Side-chain variation in a nanobody modelled against a bacterial DUF211 protein

A serine near the end of a helix distinguished the site on the target, a bacterial DUF211 domain-containing protein: its backbone was the focus of a cluster of hydrogen bonds from the nanobody. All structures and outcomes described here were predicted by a model, and none was tested in the laboratory.

Target sequence: MESVKRVVLDVLKPHQPNALEFSKAIAEVGNDYRVKLTVVEVDENTETLQIEIIGSSIDFEAVQATITSLGGSLHSIDEVEVLSEEDTE

Starting nanobody: EVQLLESGGGEVQPGGSLRLSCAASGFPNDNYPASWYRQAPGKQREWVSTILGGGSKVYAESVKGRFTISRDNAKNTLYLQMSSLRAEDTAVYYCARFYRSSSSRILGPILVWGQGTLVTVKP

Here is the predicted structure of the unmutated complex.
């Protein structure tokens, strides 16, 4: 059984919600998610973000739904890390 | 076949209150986020509020402290309680919910919109 352990996303966000609120909302998708949000570029109306999410089993569809619900747009998945469940320590 | 139907809009005086409802039909009971947006005449649609799958709520700065989003999963209904209304809040309000079809032709959740309910705050 495979699980997604890490993703790095390229996301376009309106200025609201702010970066802290956006990060918290994504972290709430899973019980053990660690979210790192880096602002790459700020334009008049939007911010371009790199978002790293680490967790034991990342629910990508729920993450995408959360980003879109907050007015964000997922441009690309830049990195993905998947692990077999044989030894998950 | 899924539908979202907003209701509760109307005319109010400044400082007044309204409660918007968004009834969902055909949606499975799920924990996907649900949102309210609004569109004033001549302007682009703007995000207002989202309730997350875990129940946390996020608001646009312009409505914080005045609007409260909530959801009743037993009734499959999303709410927006609006208070301290201002002329700037005049808009058509839309709800948006994610829908995951059981059909294999739709591989992921899609965003479904309601038809909108008009809120007018008199000058």
């Amino acid at each position: 059984m495979e699980s997604v352990k890490r993703v790095v996303l390229d996301v376009l966000k309106p200025h609201q919600p702010n970066a802290l609120e956006f990060s918290k909302a994504i972290a709430e998708v899973g019980n053990d998610y660690r979210v790192k949000l880096t602002v790459v570029e700020v334009d008049e109306n939007t911010e371009t973000l790199q978002i790293e999410i680490i967790g034991s089993s990342i629910d990508f569809e729920a993450v995408q739904a959360t980003i879109t619900s907050l007015g964000g747009s997922l441009h690309s998945i830049d990195e993905v890390e998947v692990l077999s469940e044989e030894d998950t320590e | 076949e899924v539908q979202l139907l907003e209701s509760g809009g109307g005319e109010v005086q400044p400082g007044g209150s309204l409660r918007l409802s968004c009834a969902a039909s055909g949606f499975p009971n799920d924990n996907y986020p649900a949102s309210w947006y609004r569109q004033a005449p001549g302007k682009q649609r703007e995000w207002v509020s989202t309730i997350l799958g875990g129940g946390s709520k996020v608001y646009a700065e312009s409505v914080k402290g005045r609007f409260t989003i909530s959801r009743d999963n037993a009734k499959n209904t999303l709410y927006l309680q609006m208070s301290s209304l201002r002329a700037e809040d005049t808009a058509v309000y839309y709800c948006a919910r994610f829908y995951r079809s059981s059909s294999s032709r739709i591989l992921g959740p899609i965003l479904v919109w309601g038809q909108g309910t008009l809120v007018t705050v008199k000058p």

Numbering runs sequentially along each chain and follows no antibody scheme. The serine, target S69, was hydrogen-bonded by binder S35, Y37 and T50, while binder P33 and F98 lay against the same helix. Binder W47 and V58 covered target P17 and L70, and binder L52 met target A25. Among the target's glutamates, E21 paired with binder K64, E28 with binder S56 and E61 with binder R100. Each design was made from, and compared with, the current lead, initially this nanobody.

The first edit, L to F at position 52 in CDR2, was computed to be strongly unfavorable. Leucine had rested against target A25, whereas the phenylalanine variant could not be placed reliably. An alanine lets a partner approach the helix closely, and the rigid ring probably needed more room than was available.

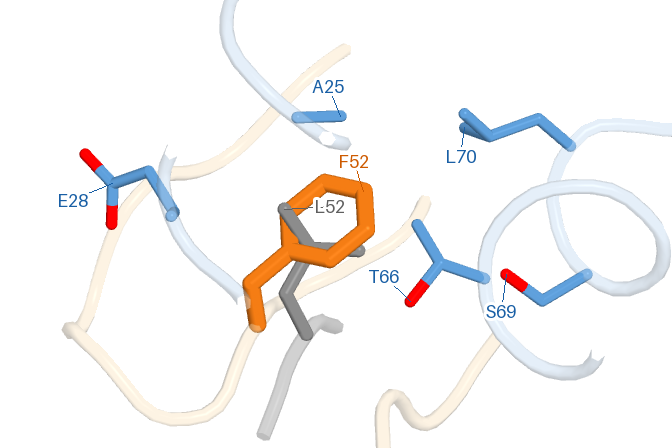
L to F at position 52 near target A25, E28, T66 and L70, with the old side chain gray, the new one orange and target residues blue. The close-ups each come from a single predicted structure, whose polar contacts are dashed; the description keeps to bonds found in a majority of the models.

Changing R to H at position 100 in CDR3 was computed to be neutral. The salt bridge to target E61 became a hydrogen bond, so a polar contact survived, but the current lead was not displaced.

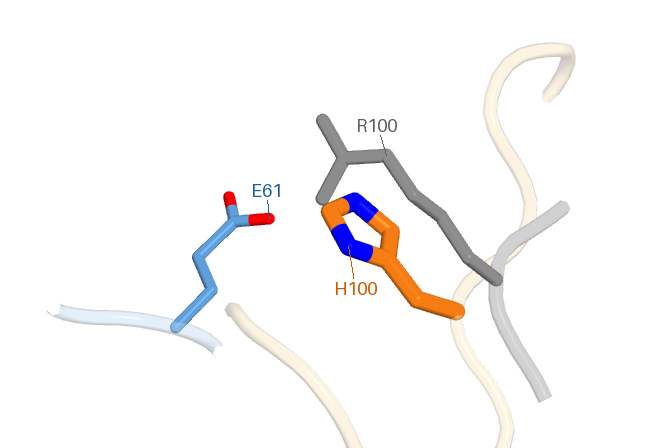
R to H at position 100, beside target E61.

For T to H at position 50 in CDR2, the computed effect was strongly unfavorable. Threonine had both hydrogen-bonded to the backbone of target S69 and touched L70. With histidine no dependable complex emerged, suggesting that a ring could not fit where the small side chain had been.

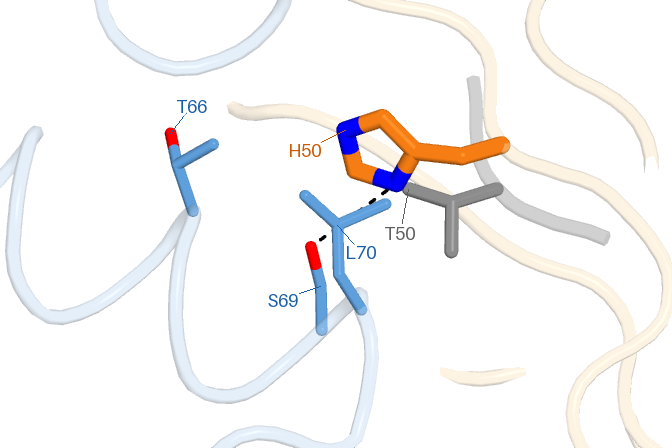
T to H at position 50, with target T66, S69 and L70.

An edit of R to A at position 100 made no appreciable computed difference and was not retained. Alanine gave up the salt bridge to target E61 and made no lasting contact of its own. The bridge apparently contributed little, as is common when ion pairs compete with water.

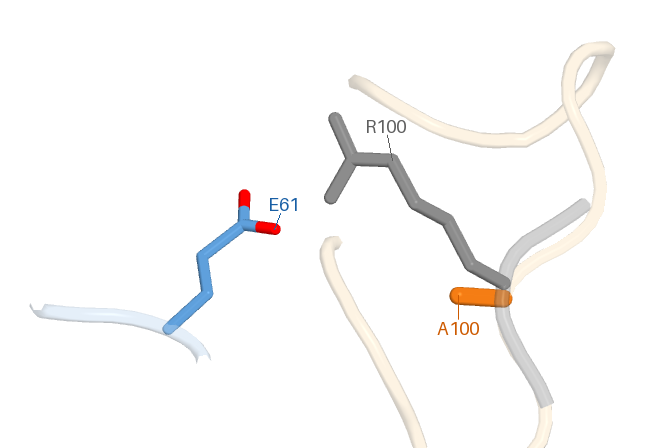
R to A at position 100, beside target E61.

Combining T to L at position 50 with R to Y at position 100 was computed to be highly unfavorable. The old contacts with target S69, L70 and E61 gave way to an uncertain pose. Since position 100 had tolerated other edits, the bulkier leucine, which lacks a hydroxyl, was the likelier cause, although it was not tested alone.

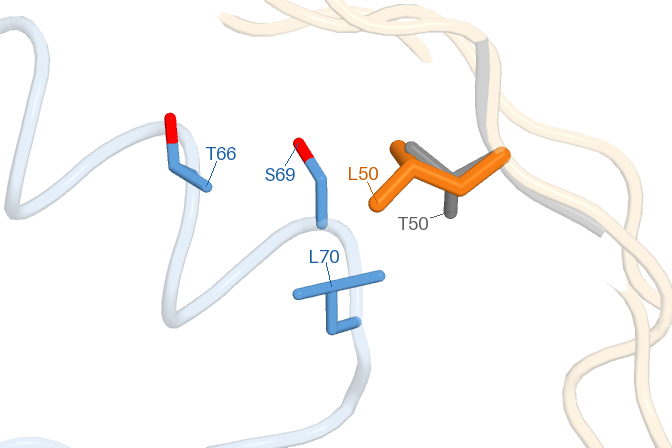
T to L at position 50, laid onto the earlier pose near target T66, S69 and L70.

The design with T to W at position 50 was computed to be strongly unfavorable. No reliable arrangement replaced threonine's contacts with target S69 and L70. Histidine, leucine and tryptophan differ chemically but all exceed threonine in size, making crowding the simplest shared explanation.

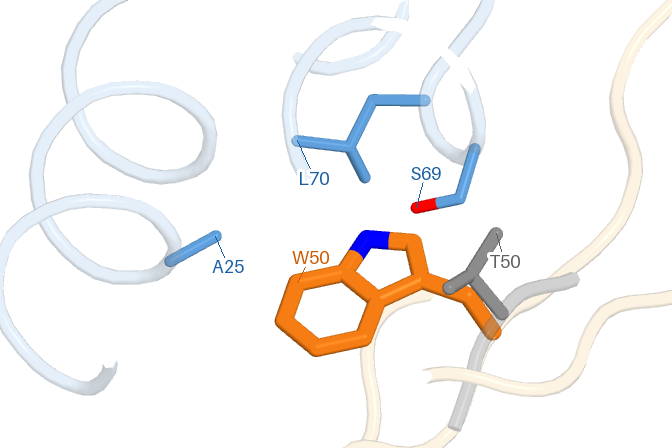
T to W at position 50, with target A25, S69 and L70.

Together, Y to I at position 32 in CDR1 and V to Y at position 58 in CDR2 were computed to be unfavorable. Binder Y32 had only grazed target E61 and A62, while V58 had nestled against target P17, E21 and L70. The variant's placement was doubtful. Tyrosine may have been too large for that patch, but the edits could not be separated.

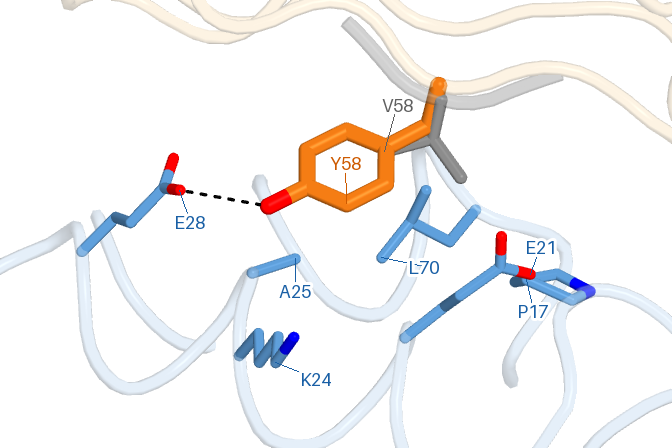
V to Y at position 58, with target P17, E21, A25 and L70.

A strongly unfavorable result was computed for L to R at position 52 with G to R at position 108 in CDR3. Leucine had contacted target A25 and glycine had brushed target E61, but the new design found no convincing pose. Despite the site's acidity, the bulk of either arginine may have outweighed any attraction.

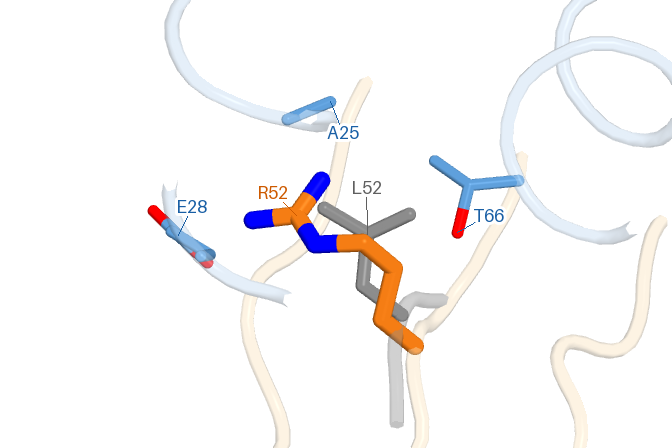
L to R at position 52, laid onto the earlier pose near target A25, E28 and T66.

Pairing P to E at position 33 in CDR1 with S to K at position 56 in CDR2 was computed to be highly unfavorable. Proline had lain against target A65 and T66, and serine had hydrogen-bonded to target E28. The new contacts could not be established. Pressing a carboxylate against the helix was plausibly costly, though the lysine might also have contributed.

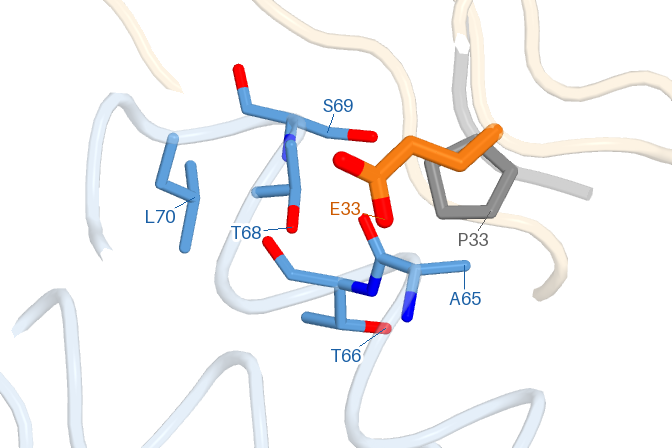
P to E at position 33, laid onto the earlier pose near target A65, T66 and S69.

The edits S to G at position 35 in CDR1 and S to T at position 56 were jointly computed to be unfavorable. Glycine lost the hydrogen bond to the backbone of target S69. Threonine kept the bond to target E28 and added packing, and binder Y37 gained a bond to the backbone of target T68. These gains left the removal of S35 as the more probable cause.

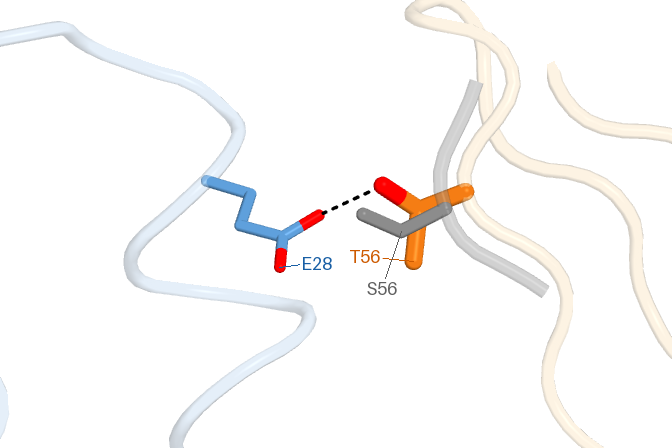
S to T at position 56, beside target E28.

With Y to K at position 32 and P to R at position 109 in CDR3, the design was computed to be strongly unfavorable. Both original residues had touched target E61, the tyrosine only lightly. Positive charges might have seemed suited to that glutamate, yet no trustworthy pose resulted, perhaps because proline had helped to shape the loop.

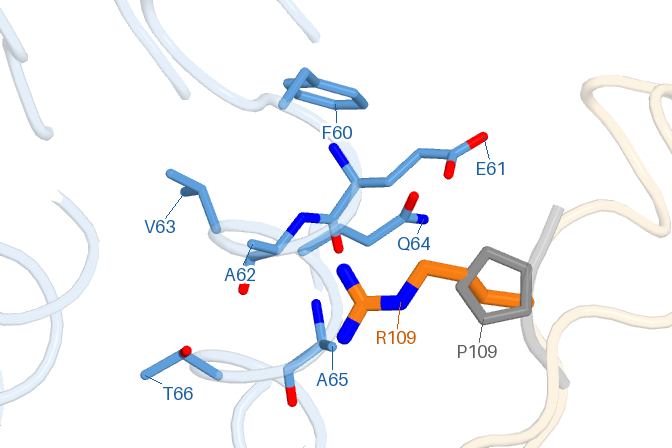
P to R at position 109, laid onto the earlier pose near target E61, Q64 and A65.

On its own, L to N at position 52 was computed to be highly unfavorable. Leucine's packing against target A25 gave way to an ill-defined complex. Asparagine is no larger than leucine, so this position seemed to require nonpolar character as well as modest size.

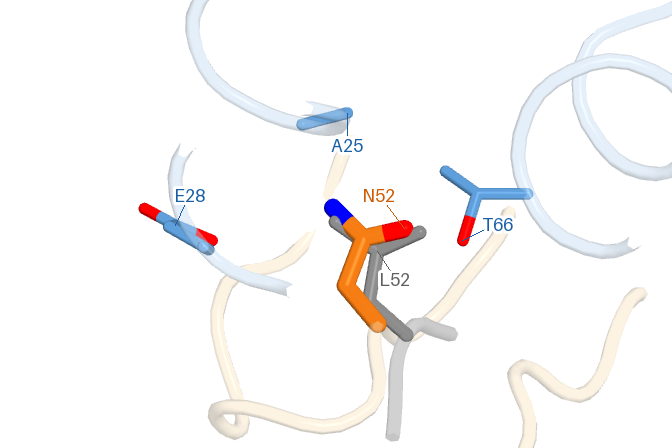
L to N at position 52, with target A25, E28 and T66.

The computed effect of L to V at position 52 with L to R at position 107 in CDR3 was neutral, and neither edit was kept. Valine only skimmed target A25, E28 and T66, and position 107 made no persistent contact before or after. Binder R100 gained a salt bridge to target D59 and binder P109 reached target A65, while binder Y37 lost its bond to target S69. A smaller aliphatic residue thus appeared tolerable at position 52, possibly with compensation elsewhere.

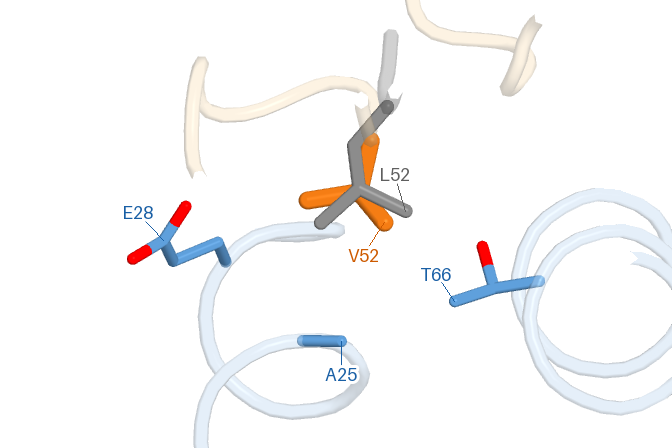
L to V at position 52, with target A25, E28 and T66.

Introducing L to M at position 52 alongside V to N at position 58 was computed to be strongly unfavorable. The original pair had covered target A25, P17, E21 and L70, and the variant could not be positioned with confidence. A polar amide may have suited that largely nonpolar surface poorly, although the longer methionine could not be excluded.

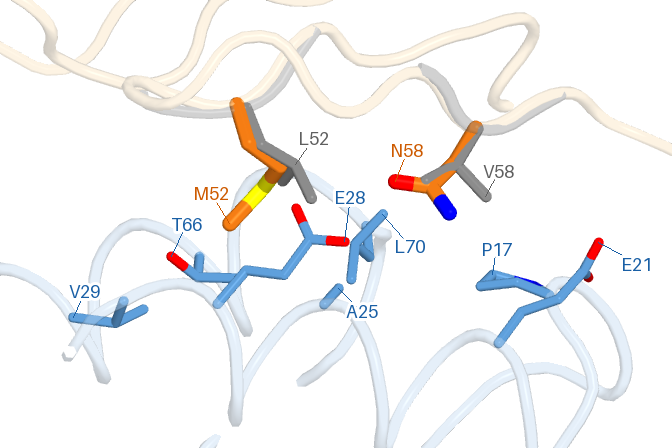
V to N at position 58 and L to M at position 52, laid onto the earlier pose near target P17, E21, A25 and L70.

The edit G to K at position 54 in CDR2 was computed to be favorable, and this design became the current lead. Glycine had made no stable contact. Lysine lay along target E28 and hydrogen-bonded to target N31 and the backbone of E28 and G30. Its length probably helped by carrying a hydrogen-bond donor to the loop beyond the helix.

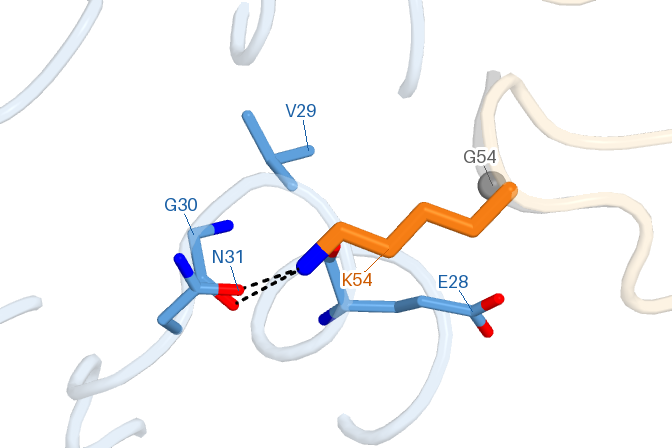
G to K at position 54, with target E28, V29, G30 and N31.

Adding V to L at position 58 and I to S at position 106 in CDR3 was computed to be favorable, and both joined K54 in the current lead. Leucine retained valine's packing against target E21 and L70 but not P17, while position 106 had no regular contact in either form. The contacts did not explain the gain, and neither edit could be credited alone.

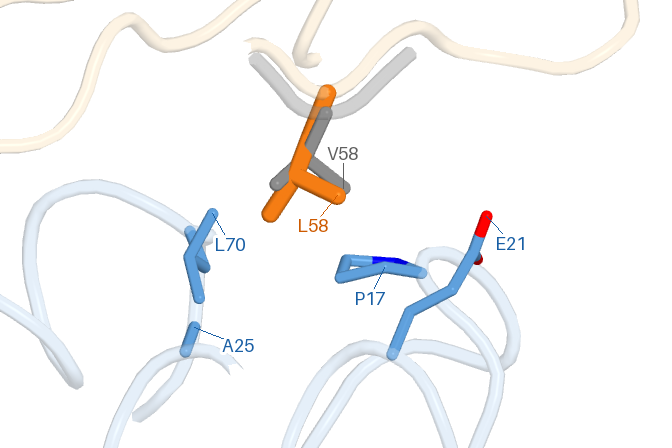
V to L at position 58, with target P17, E21, A25 and L70.

For A to P at position 34 in CDR1, the computed outcome was favorable, and the edit was carried forward. Neither residue engaged the target directly. However, binder Y32 gained packing and a hydrogen bond with target E61, and binder L111 settled against target T68. Binder Y37 and T50 lost bonds to the backbone of target T68 and S69, respectively, and binder F98 left S69. Proline may have acted by constraining CDR1 and shifting its neighbours.

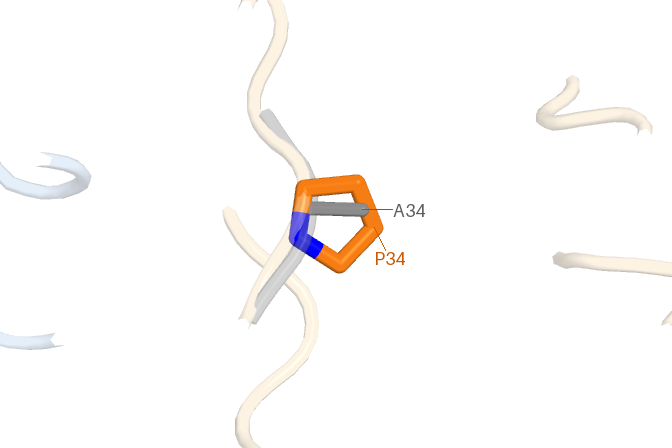
A to P at position 34, with no target residue near enough to be drawn.

Changing G to D at position 108 was computed to be strongly unfavorable, so the current lead stood. Glycine had no consistent contact in that lead. Aspartate just reached target Q64, and binder L111 lost its packing against target T68. The loop may have needed glycine's small size or backbone freedom, which would also fit the earlier arginine variant.

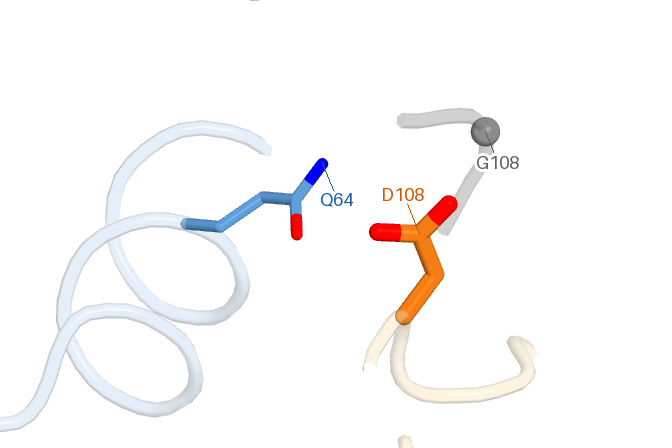
G to D at position 108 near target Q64, with the old binder laid onto the new pose.

The best design overall therefore carried G to K at position 54, V to L at position 58, I to S at position 106 and A to P at position 34. It was computed to be far more favorable than the start, and its interface was predicted with confidence.

Final nanobody: EVQLLESGGGEVQPGGSLRLSCAASGFPNDNYPPSWYRQAPGKQREWVSTILGKGSKLYAESVKGRFTISRDNAKNTLYLQMSSLRAEDTAVYYCARFYRSSSSRSLGPILVWGQGTLVTVKP

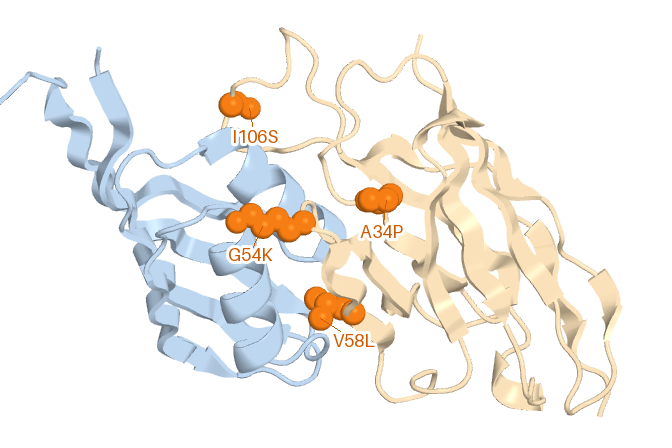
The final complex, with the target pale blue, the binder pale orange and side chains that differ from the start as orange spheres.

The predictions favored a binder fitted closely to the target helix running from E61 to L70. Binder Y32, P33, F98, P109 and L111 supplied rings and nonpolar surface along it, W47 and T50 covered target L70, and the hydroxyls of binder S35 and Y37 engaged the backbone of target S69. On the other helix, binder K64 paired with target E21 and binder S56 bonded to target E28. The preferred side chains were a small threonine at position 50, a compact aliphatic residue at 52, a lysine at 54 to reach the adjoining target loop, and a proline at 34. Position 58 fared best in designs that kept it aliphatic, although L58 was not among the final contacts, and position 100 did not need its salt bridge.

The predictions argued against enlarging position 50, placing an aromatic or polar residue at 52, or replacing G108. Less directly, because the edits came in pairs, they also discouraged removing P33, S35 or P109. Adding positive charge was not sufficient on this acidic site: it was favored only at position 54, where it extended the interface without replacing an existing contact.